Antibody Fv designs against a YciI family protein

The target was a YciI family protein from a Chloroflexota bacterium: MLYMFLLHWNEQDPSMTPEEAIAAHFTFATEARTKGAYVASEAIGGTAVATTVRVRDGNTMVTDGPFAEAKEVMGGFYILDCKDLDEALEYAARIPDAKAAGVEVRPVMHVPGWDYGPTADYIRQSMG

The starting Fv, numbered sequentially along each chain, was: VH: EVQLQESGPSLVKPSQTLSLTCSVTGDSKTDVIWSWIRKFPGNKLEYMGYIIPEEITFYHPSLKSRISITRDTSKNQYYLQLNSVTTEDTATYYCARSPKEYWGQGTSVTVSS VL: DIVLTQSPATLSVTPGDSVSLSCRASQSVYKYLHWYQQKSHESPRLLIKYASKLESGIPSRFSGSGSGTDFTLSINSVETEDFGMYFCQQALESPRTFGGGTKLEIK

Predicted complex (target, then binder):
């Protein structure tokens, strides 16, 4: 079963330097790959390079900054293939961001009839 | 409990290669970075570069053409190689680990004819 | 490279005085600013990380403040063991860079 891990940190209260975070994530990802759980991950830019788009009454509004003004912001994600939620939570506790702001774990849902394209077809076949 | 110690020559001639070893005893973590830092005469500190567990390295741009940082995990040792040295490379060289930071005692290297 | 400018270059004080050391960055480093102490014939010792977080084992008379470009290291009631060099380091961008140092010496 696929789970998405939403990685959060506080930009105003860092616990690791960028280089240290990279090292810790390489270690975790290697472990996940060795156990056959790793599917995907990405790091994303900080709130300073975020742009938010909203459409209201037919008007497109573009503002600098993240979707919500929050103390703890998303910095990346993992998708792992886990046996169940208990296994997903064990992985979440090992992700470096669990010691920072935290790791939010959600199951990946399949939407019937939706055309996922090549990447989504790979994920569906791995689940099957 | 974690201890780092630098070793290598104290005198190197210009145009030669400086080779230093950082020997680590105690707990050896894989989720840390290993760095080389040097202190010039006059108390100026320079962060030379680092290596992480997957052999990914970063080097100071001014040193990139001359520097190599490598490791031997079986010996728990980290190495600095600096090619084509000049008298401007005279410094005290430190190895360090972060996070949960530890530094070696430093080794003094003089580059002189 | 991010340039760190420390001031003053030398600070002469009597034990018991309270002092502040300044570090200014050429561009914002947010909270990625560390402070080190180095005494003669010793390796640098991390005092403060991320502008204001006191490292384990460091006396509470040391404190740090600031964010962005302007940072301060404060020592409340200087003790004789505190004399030596103090360096700030930015840890946002590689290569990490150090300031030129402030020498804290006995008056």
């Amino acid at each position: 079963m696929l789970y998405m891990f939403l990685l959060h940190w506080n930009e105003q209260d860092p616990s690791m330097t960028p280089e240290e975070a990279i090292a810790a994530h390489f270690t975790f990802a290697t472990e996940a790959r060795t156990k056959g759980a790793y599917v995907a991950s990405e790091a994303i830019g900080g709130t300073a390079v975020a742009t938010t788009v909203r459409v209201r009454d037919g008007n497109t509004m573009v503002t600098d900054g993240p979707f919500a003004e929050a103390k703890e912001v998303m910095g990346g994600f993992y998708i792992l293939d886990c046996k169940d939620l208990d296994e997903a939570l064990e992985y979440a506790a090992r992700i470096p961001d669990a010691k920072a702001a935290g790791v939010e774990v959600r199951p990946v849902m399949h939407v019937p009839g939706w055309d996922y394209g090549p990447t989504a077809d790979y994920i569906r076949q791995s689940m099957g | 409990e974690v201890q780092l110690q630098e070793s290598g020559p104290s005198l190197v001639k210009p145009s030669q290669t400086l080779s230093l070893t950082c020997s680590v005893t105690g707990d050896s973590k894989t989720d840390v970075i290993w760095s080389w830092i040097r202190k010039f005469p006059g108390n100026k500190l320079e962060y030379m570069g680092y290596i992480i567990p997957e052999e990914i390295t970063f080097y100071h741009p001014s040193l990139k053409s001359r520097i190599s940082i490598t490791r031997d995990t079986s010996k728990n040792q980290y190495y600095l190689q600096l090619n084509s040295v000049t008298t401007e490379d005279t410094a005290t060289y430190y190895c360090a680990r972060s996070p949960k930071e530890y530094w070696g005692q430093g080794t003094s290297v003089t580059v002189s004819s | 490279d991010i340039v760190l400018t420390q001031s003053p270059a030398t600070l002469s004080v009597t034990p018991g005085d309270s002092v502040s050391l300044s570090c200014r960055a050429s561009q914002s480093v947010y909270k990625y600013l560390h402070w080190y102490q180095q005494k003669s014939h010793e390796s640098p010792r991390l005092l403060i990380k991320y502008a204001s977080k006191l490292e384990s084992g460091i006396p509470s008379r040391f404190s740090g403040s600031g964010s962005g470009t302007d940072f301060t290291l404060s020592i409340n009631s200087v003790e004789t063991e505190d004399f030596g060099m103090y360096f700030c380091q930015q840890a946002l961008e590689s290569p990490r860079t150090f300031g030129g140092g402030t020498k804290l010496e006995i008056k």

All structures and outcomes here came from computation, and none was measured in an assay.

1. Light-chain p.Tyr30Leu/p.Ser94Asn left predicted binding about level with the starting design, which remained the incumbent. Tyr30 in CDR-L1 had only grazed target Ala48, and leucine made no lasting contact. In CDR-L3, Asn94 brushed target Glu19 as serine had. Neither original side chain appeared to contribute much.

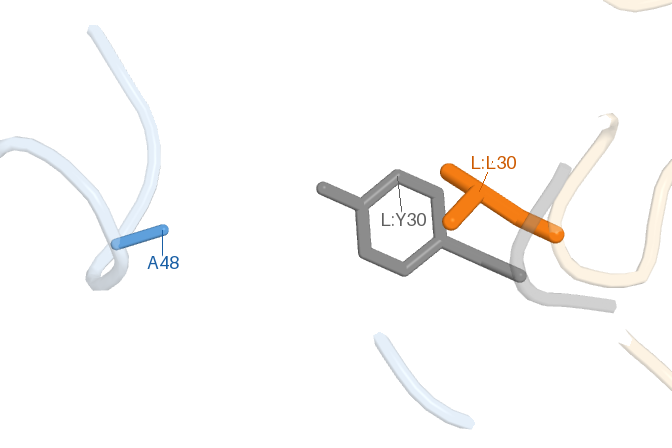
Light-chain p.Tyr30Leu is shown with target Ala48, with the old side chain in gray, the new one in orange and the target in blue. Dashes in these pictures mark polar contacts in a single prediction; the text goes by what most predictions agree on, which may be fewer bonds.

2. Heavy-chain p.Val32Gln/p.Ile56Leu was predicted to diminish binding and was dropped. Val32 in CDR-H1 had lightly touched target Ala23, whereas the longer, polar glutamine found no consistent partner. Leu56 in CDR-H2 lay against target Phe26 just as isoleucine had. These small contact differences did not explain the decline.

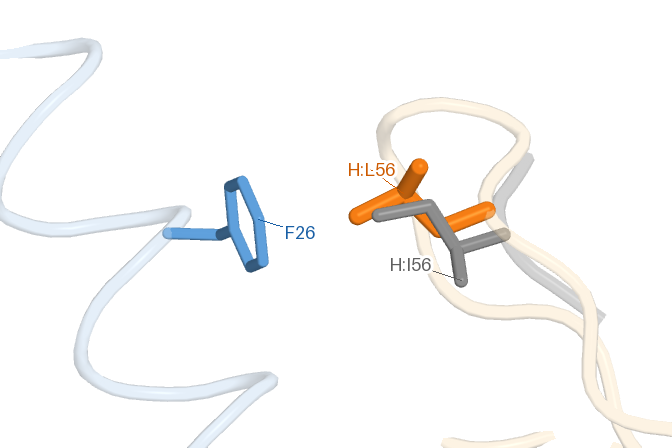
Heavy-chain p.Ile56Leu is shown beside target Phe26.

3. Heavy-chain p.Thr30Gln with light-chain p.Tyr50Gln made the modelled interaction much weaker. In the incumbent, heavy-chain Thr30 in CDR-H1 made a backbone hydrogen bond to target Thr27. Light-chain Tyr50 in CDR-L2 covered target Pro14, Ser15 and Met16 and hydrogen-bonded to the backbone of Met16 and Thr17. The new design could not be placed reliably on the target. Losing a broad ring against this loop was a plausible cause, although neither change was tested alone.

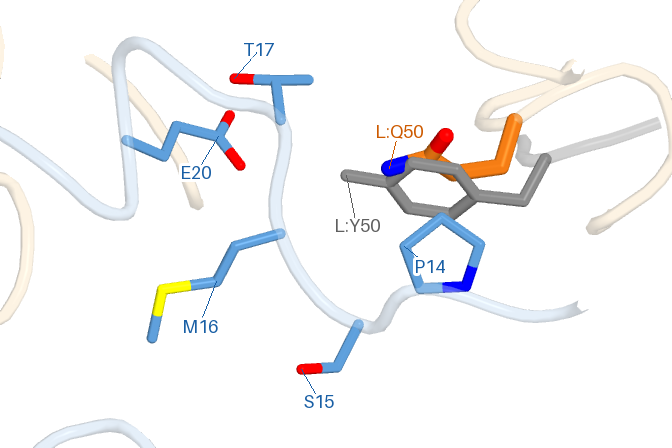
Light-chain p.Tyr50Gln is shown with target Pro14, Ser15, Met16, Thr17 and Glu20.

4. Light-chain p.Ser94Thr/p.Arg96Tyr was predicted to destabilize the complex severely. In CDR-L3, Ser94 had scarcely reached target Glu19, but Arg96 had formed a hydrogen bond with target Thr17 and a salt bridge with target Glu20. No dependable binding geometry emerged for the new pair. Tyrosine cannot supply a positive charge beside these glutamates, so the loss of arginine seemed the likelier cause.

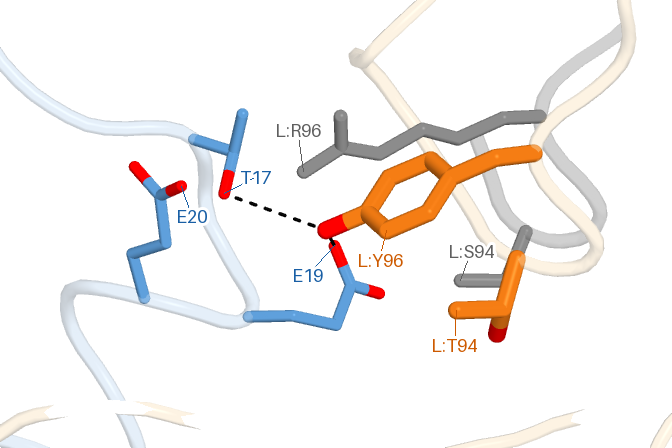
Light-chain p.Ser94Thr/p.Arg96Tyr is shown with target Thr17, Glu19 and Glu20.

5. With light-chain p.Tyr50Lys/p.Ser94Arg, predicted binding fell sharply. The changes put flexible, positive side chains in place of the ring on target Pro14 to Met16 and the serine near target Glu19. The resulting complex was too uncertain for contacts to be assigned. Together with design 3, this suggested that a long polar chain was a poor substitute for the ring, even with acidic target residues nearby.

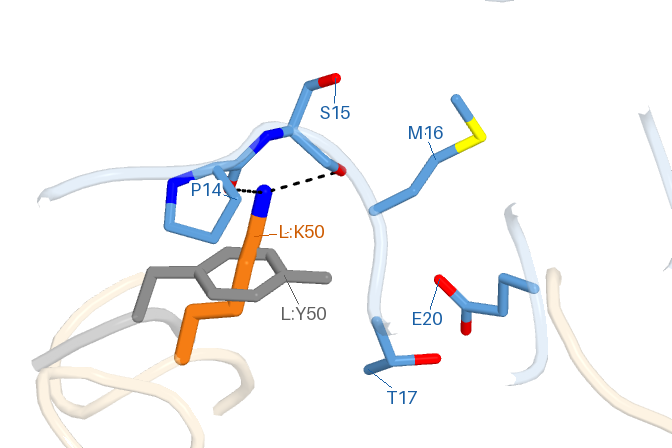
Light-chain p.Tyr50Lys is shown with target Pro14, Ser15, Met16, Thr17 and Glu20.

6. Heavy-chain p.Tyr50Asn/p.Pro99Lys greatly weakened the modelled interaction. Tyr50 in CDR-H2 had rested against target Glu19, and Pro99 in CDR-H3 against target Glu20. Where their replacements sat remained unresolved. Asparagine offers less packing surface than tyrosine, and lysine lacks proline's hold on backbone shape, so either change could have been responsible.

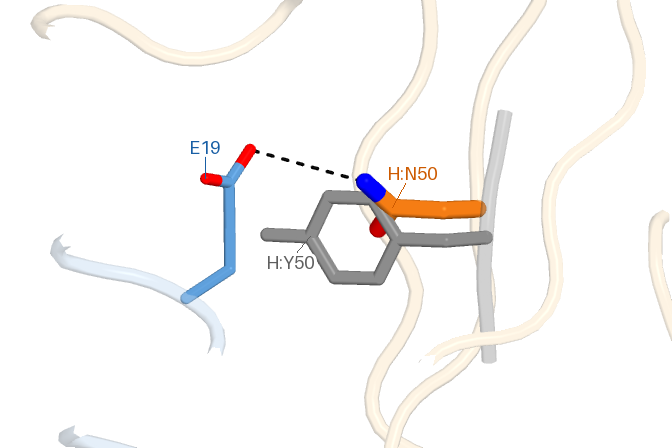
Heavy-chain p.Tyr50Asn is shown beside target Glu19.

7. Heavy-chain p.Ile33Leu with light-chain p.Glu93Ser made no appreciable difference to predicted stability, and the incumbent stood. Heavy-chain Leu33 in CDR-H1 kept isoleucine's contacts with target Glu19 and Glu20, as might be expected of a similarly sized hydrocarbon. Light-chain position 93 in CDR-L3 had no persistent target contact in either form. Heavy-chain Glu54 gained packing against target Thr27, with no evident net benefit.

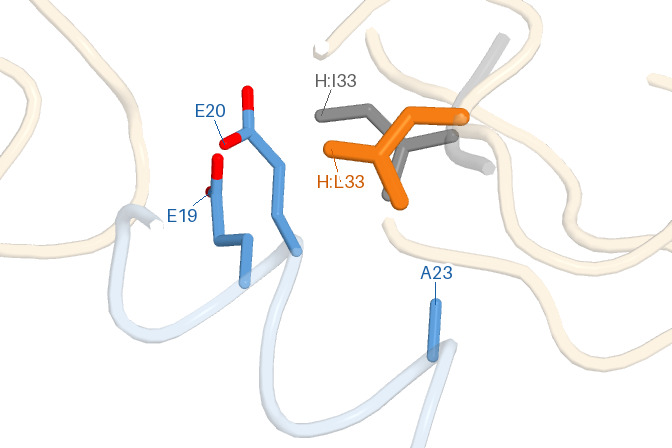
Heavy-chain p.Ile33Leu is shown with target Glu19, Glu20 and Ala23.

8. After heavy-chain p.Thr30Arg/p.Ile56Leu, the modelled interaction was essentially unchanged, and neither change was kept. Arg30 exchanged the backbone hydrogen bond to target Thr27 for packing on that residue and a salt bridge to target Glu31. Leu56 stayed on target Phe26, while heavy-chain Ile33 lost contact with target Glu20. Gains and losses may have cancelled. The result also cast suspicion on heavy-chain Gln32 in design 2, unless Arg30 masked a cost of Leu56 here.

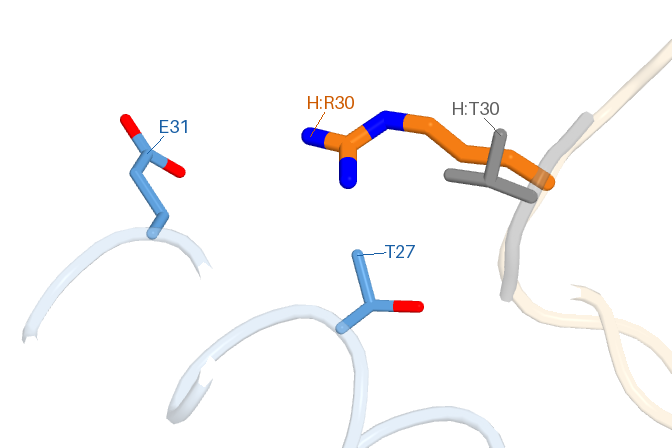
Heavy-chain p.Thr30Arg is shown with target Thr27 and Glu31.

9. Light-chain p.Tyr50Phe/p.Ala91Val was predicted to boost binding, and this design became the incumbent. Phe50 gave up tyrosine's hydrogen bonds to the target backbone but lay along target Pro14, Ser15, Met16 and Thr17. In CDR-L3, Ala91 had only skimmed target Thr17, Pro18 and Glu19, whereas the larger valine packed against Thr17. The ring therefore appeared to matter more than its hydroxyl, and valine may have filled spare room, but the gain could be credited only to the pair.

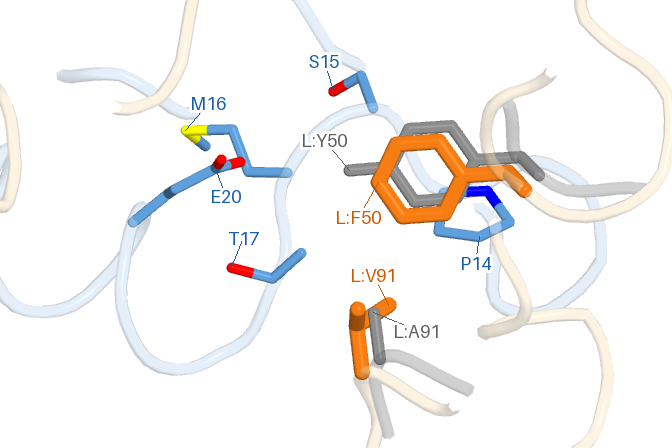
Light-chain p.Tyr50Phe/p.Ala91Val is shown with target Pro14, Ser15, Met16, Thr17 and Glu20.

10. Heavy-chain p.Ile52Val with light-chain p.Tyr32Leu was predicted to leave the complex far less stable than the new incumbent. Heavy-chain Ile52 in CDR-H2 had sat against Ala23 and Phe26 of the target helix. Light-chain Tyr32 in CDR-L1 had spanned target Pro14, Thr17 and Pro18, where loop meets helix. The new design had no trustworthy placement. Both changes reduced packing surface, and the second removed an aromatic face, which generally suits proline rings.

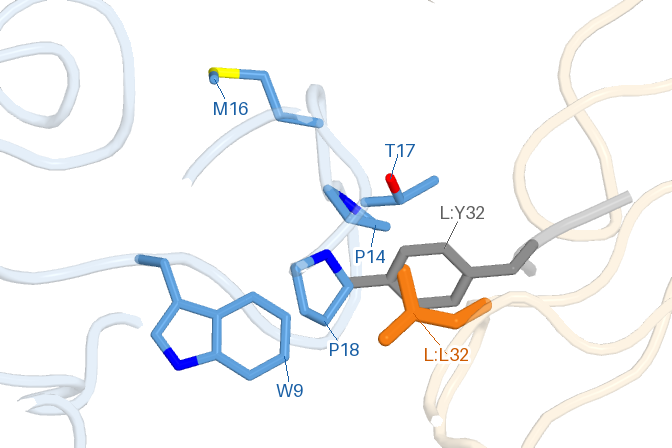
Light-chain p.Tyr32Leu is shown with target Trp9, Pro14, Met16, Thr17 and Pro18.

11. Heavy-chain p.Ile33Arg with light-chain p.Tyr32Thr greatly diminished predicted binding. Heavy-chain Ile33 had packed against target Glu19, but the new arrangement was too doubtful to show whether arginine could pair with that acid. Light-chain Tyr32 had now been replaced in two steep declines, suggesting that its ring against target Pro14 and Pro18 mattered. Crowding by arginine remained another possibility.

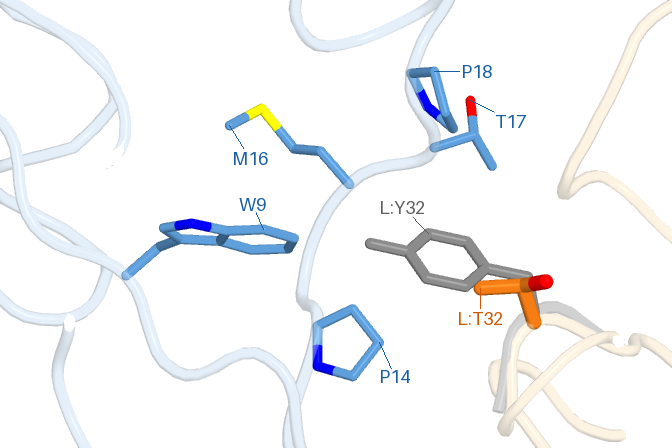
Light-chain p.Tyr32Thr is overlaid on the incumbent's pose, with target Trp9, Pro14, Met16, Thr17 and Pro18.

12. With heavy-chain p.Ile33Val/p.Pro53Gly, the modelled interaction got stronger, and both changes were carried forward. Val33 packed against target Glu19 and Glu20, where the incumbent's isoleucine had reached only Glu19. In CDR-H2, Pro53 had marginal contact with target Thr27, and Gly53 with target Phe26. Heavy-chain Ile52 gained target Ile22, while heavy-chain Glu54 lost target Phe26. A smaller side chain and a freer loop may have let the heavy chain settle differently on the helix, though their contributions were not separated.

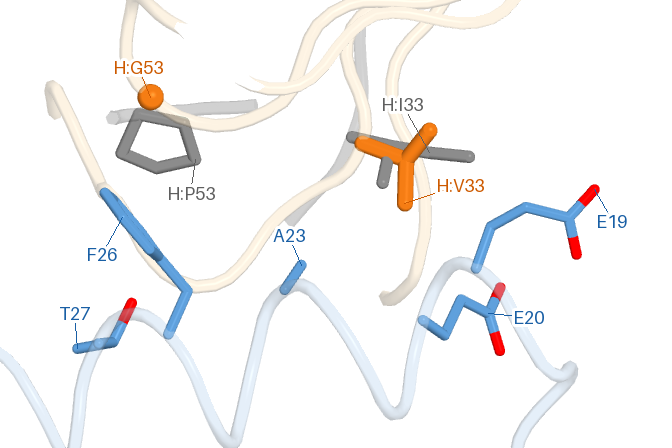
Heavy-chain p.Ile33Val/p.Pro53Gly is shown with target Glu19, Glu20, Ala23, Phe26 and Thr27.

13. Heavy-chain p.Val32Phe/p.Tyr50Lys was predicted to destabilize the complex substantially. Phe32, like valine, hardly met target Ala23. Lys50 kept the packing against target Glu19 and added a salt bridge to it, while heavy-chain Ile52 gained target Glu19 but lost target Phe26. The charge pair apparently could not offset the costs, which may have included the missing tyrosine ring, reduced hydrophobic contact or extra bulk at position 32.

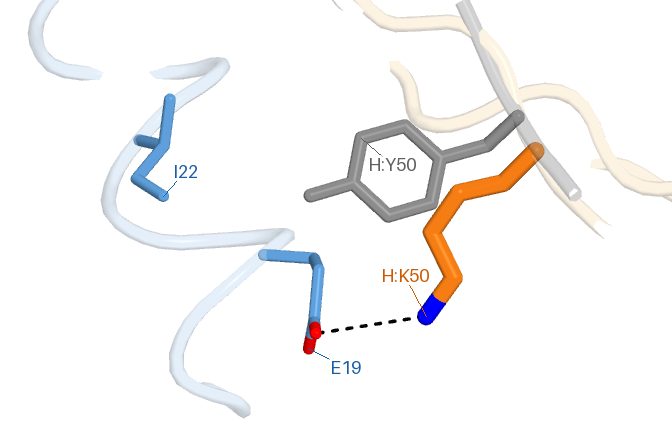
Heavy-chain p.Tyr50Lys is shown with target Glu19 and Ile22.

14. Heavy-chain p.Asp31Thr with light-chain p.Phe50His weakened the modelled interaction, so the incumbent stayed. Heavy-chain Asp31 in CDR-H1 had leaned on target Thr27; threonine made backbone and side-chain hydrogen bonds to it and packed against target Ala23 and Phe26. Light-chain His50 still covered target Pro14 to Thr17, with a smaller, more polar ring. Elsewhere in the heavy chain, Val33 lost its packing and Ser98 its hydrogen bond with target Glu20, Glu101 came close to that like-charged residue, and Ile52 lost target Phe26. These shifts, or the altered ring, may have outweighed the new contacts.

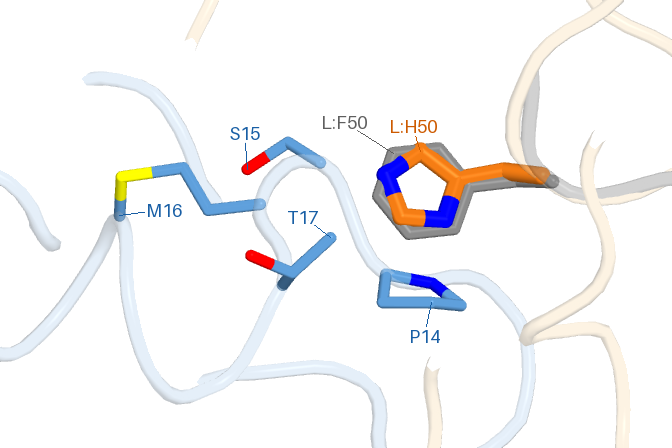
Light-chain p.Phe50His is shown with target Pro14, Ser15, Met16 and Thr17.

Design 12 was the best overall, combining heavy-chain p.Ile33Val/p.Pro53Gly with light-chain p.Tyr50Phe/p.Ala91Val. Its predicted binding was far stronger than that of the starting Fv, and its interface was modelled with moderate confidence.

Its sequence was: VH: EVQLQESGPSLVKPSQTLSLTCSVTGDSKTDVVWSWIRKFPGNKLEYMGYIIGEEITFYHPSLKSRISITRDTSKNQYYLQLNSVTTEDTATYYCARSPKEYWGQGTSVTVSS VL: DIVLTQSPATLSVTPGDSVSLSCRASQSVYKYLHWYQQKSHESPRLLIKFASKLESGIPSRFSGSGSGTDFTLSINSVETEDFGMYFCQQVLESPRTFGGGTKLEIK

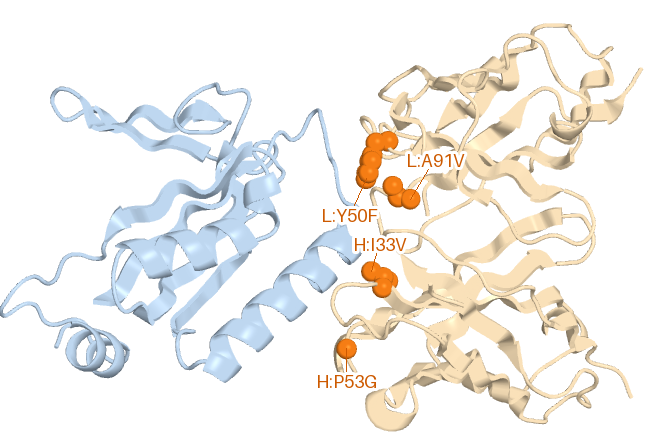
The whole final complex is shown with the target in pale blue, the binder in pale orange and the side chains that differ from the start as orange spheres.

Along the target's loop and first helical residue, Asp13 to Pro18, the predictions favored aromatic rings at light-chain positions 32 and 50, with tyrosine at the first and phenylalanine sufficient at the second. Light-chain Val91 added compact packing on target Thr17. Light-chain Lys53, never varied, paired with target Asp13.

At target Glu19 and Glu20, they favored close packing from heavy-chain Val33, Tyr50 and Pro99, accompanied by hydrogen bonds from heavy-chain Ser98 and light-chain Ser94. Light-chain Arg96 supplied the positive charge, bridging to target Glu20 at the start and Glu19 at the end. Further along the helix, target Ile22, Ala23 and Phe26 were met by aliphatic side chains at heavy-chain positions 52 and 56, with glycine at 53.

The predictions argued against removing the interface rings or light-chain Arg96, and against loosening the contact between heavy-chain Ile52 and target Phe26. Every design that added lysine or arginine near target Glu19 and Glu20 also fared much worse. Because all changes came in pairs, these preferences remained inferences, but they favored refining the fit over adding charge.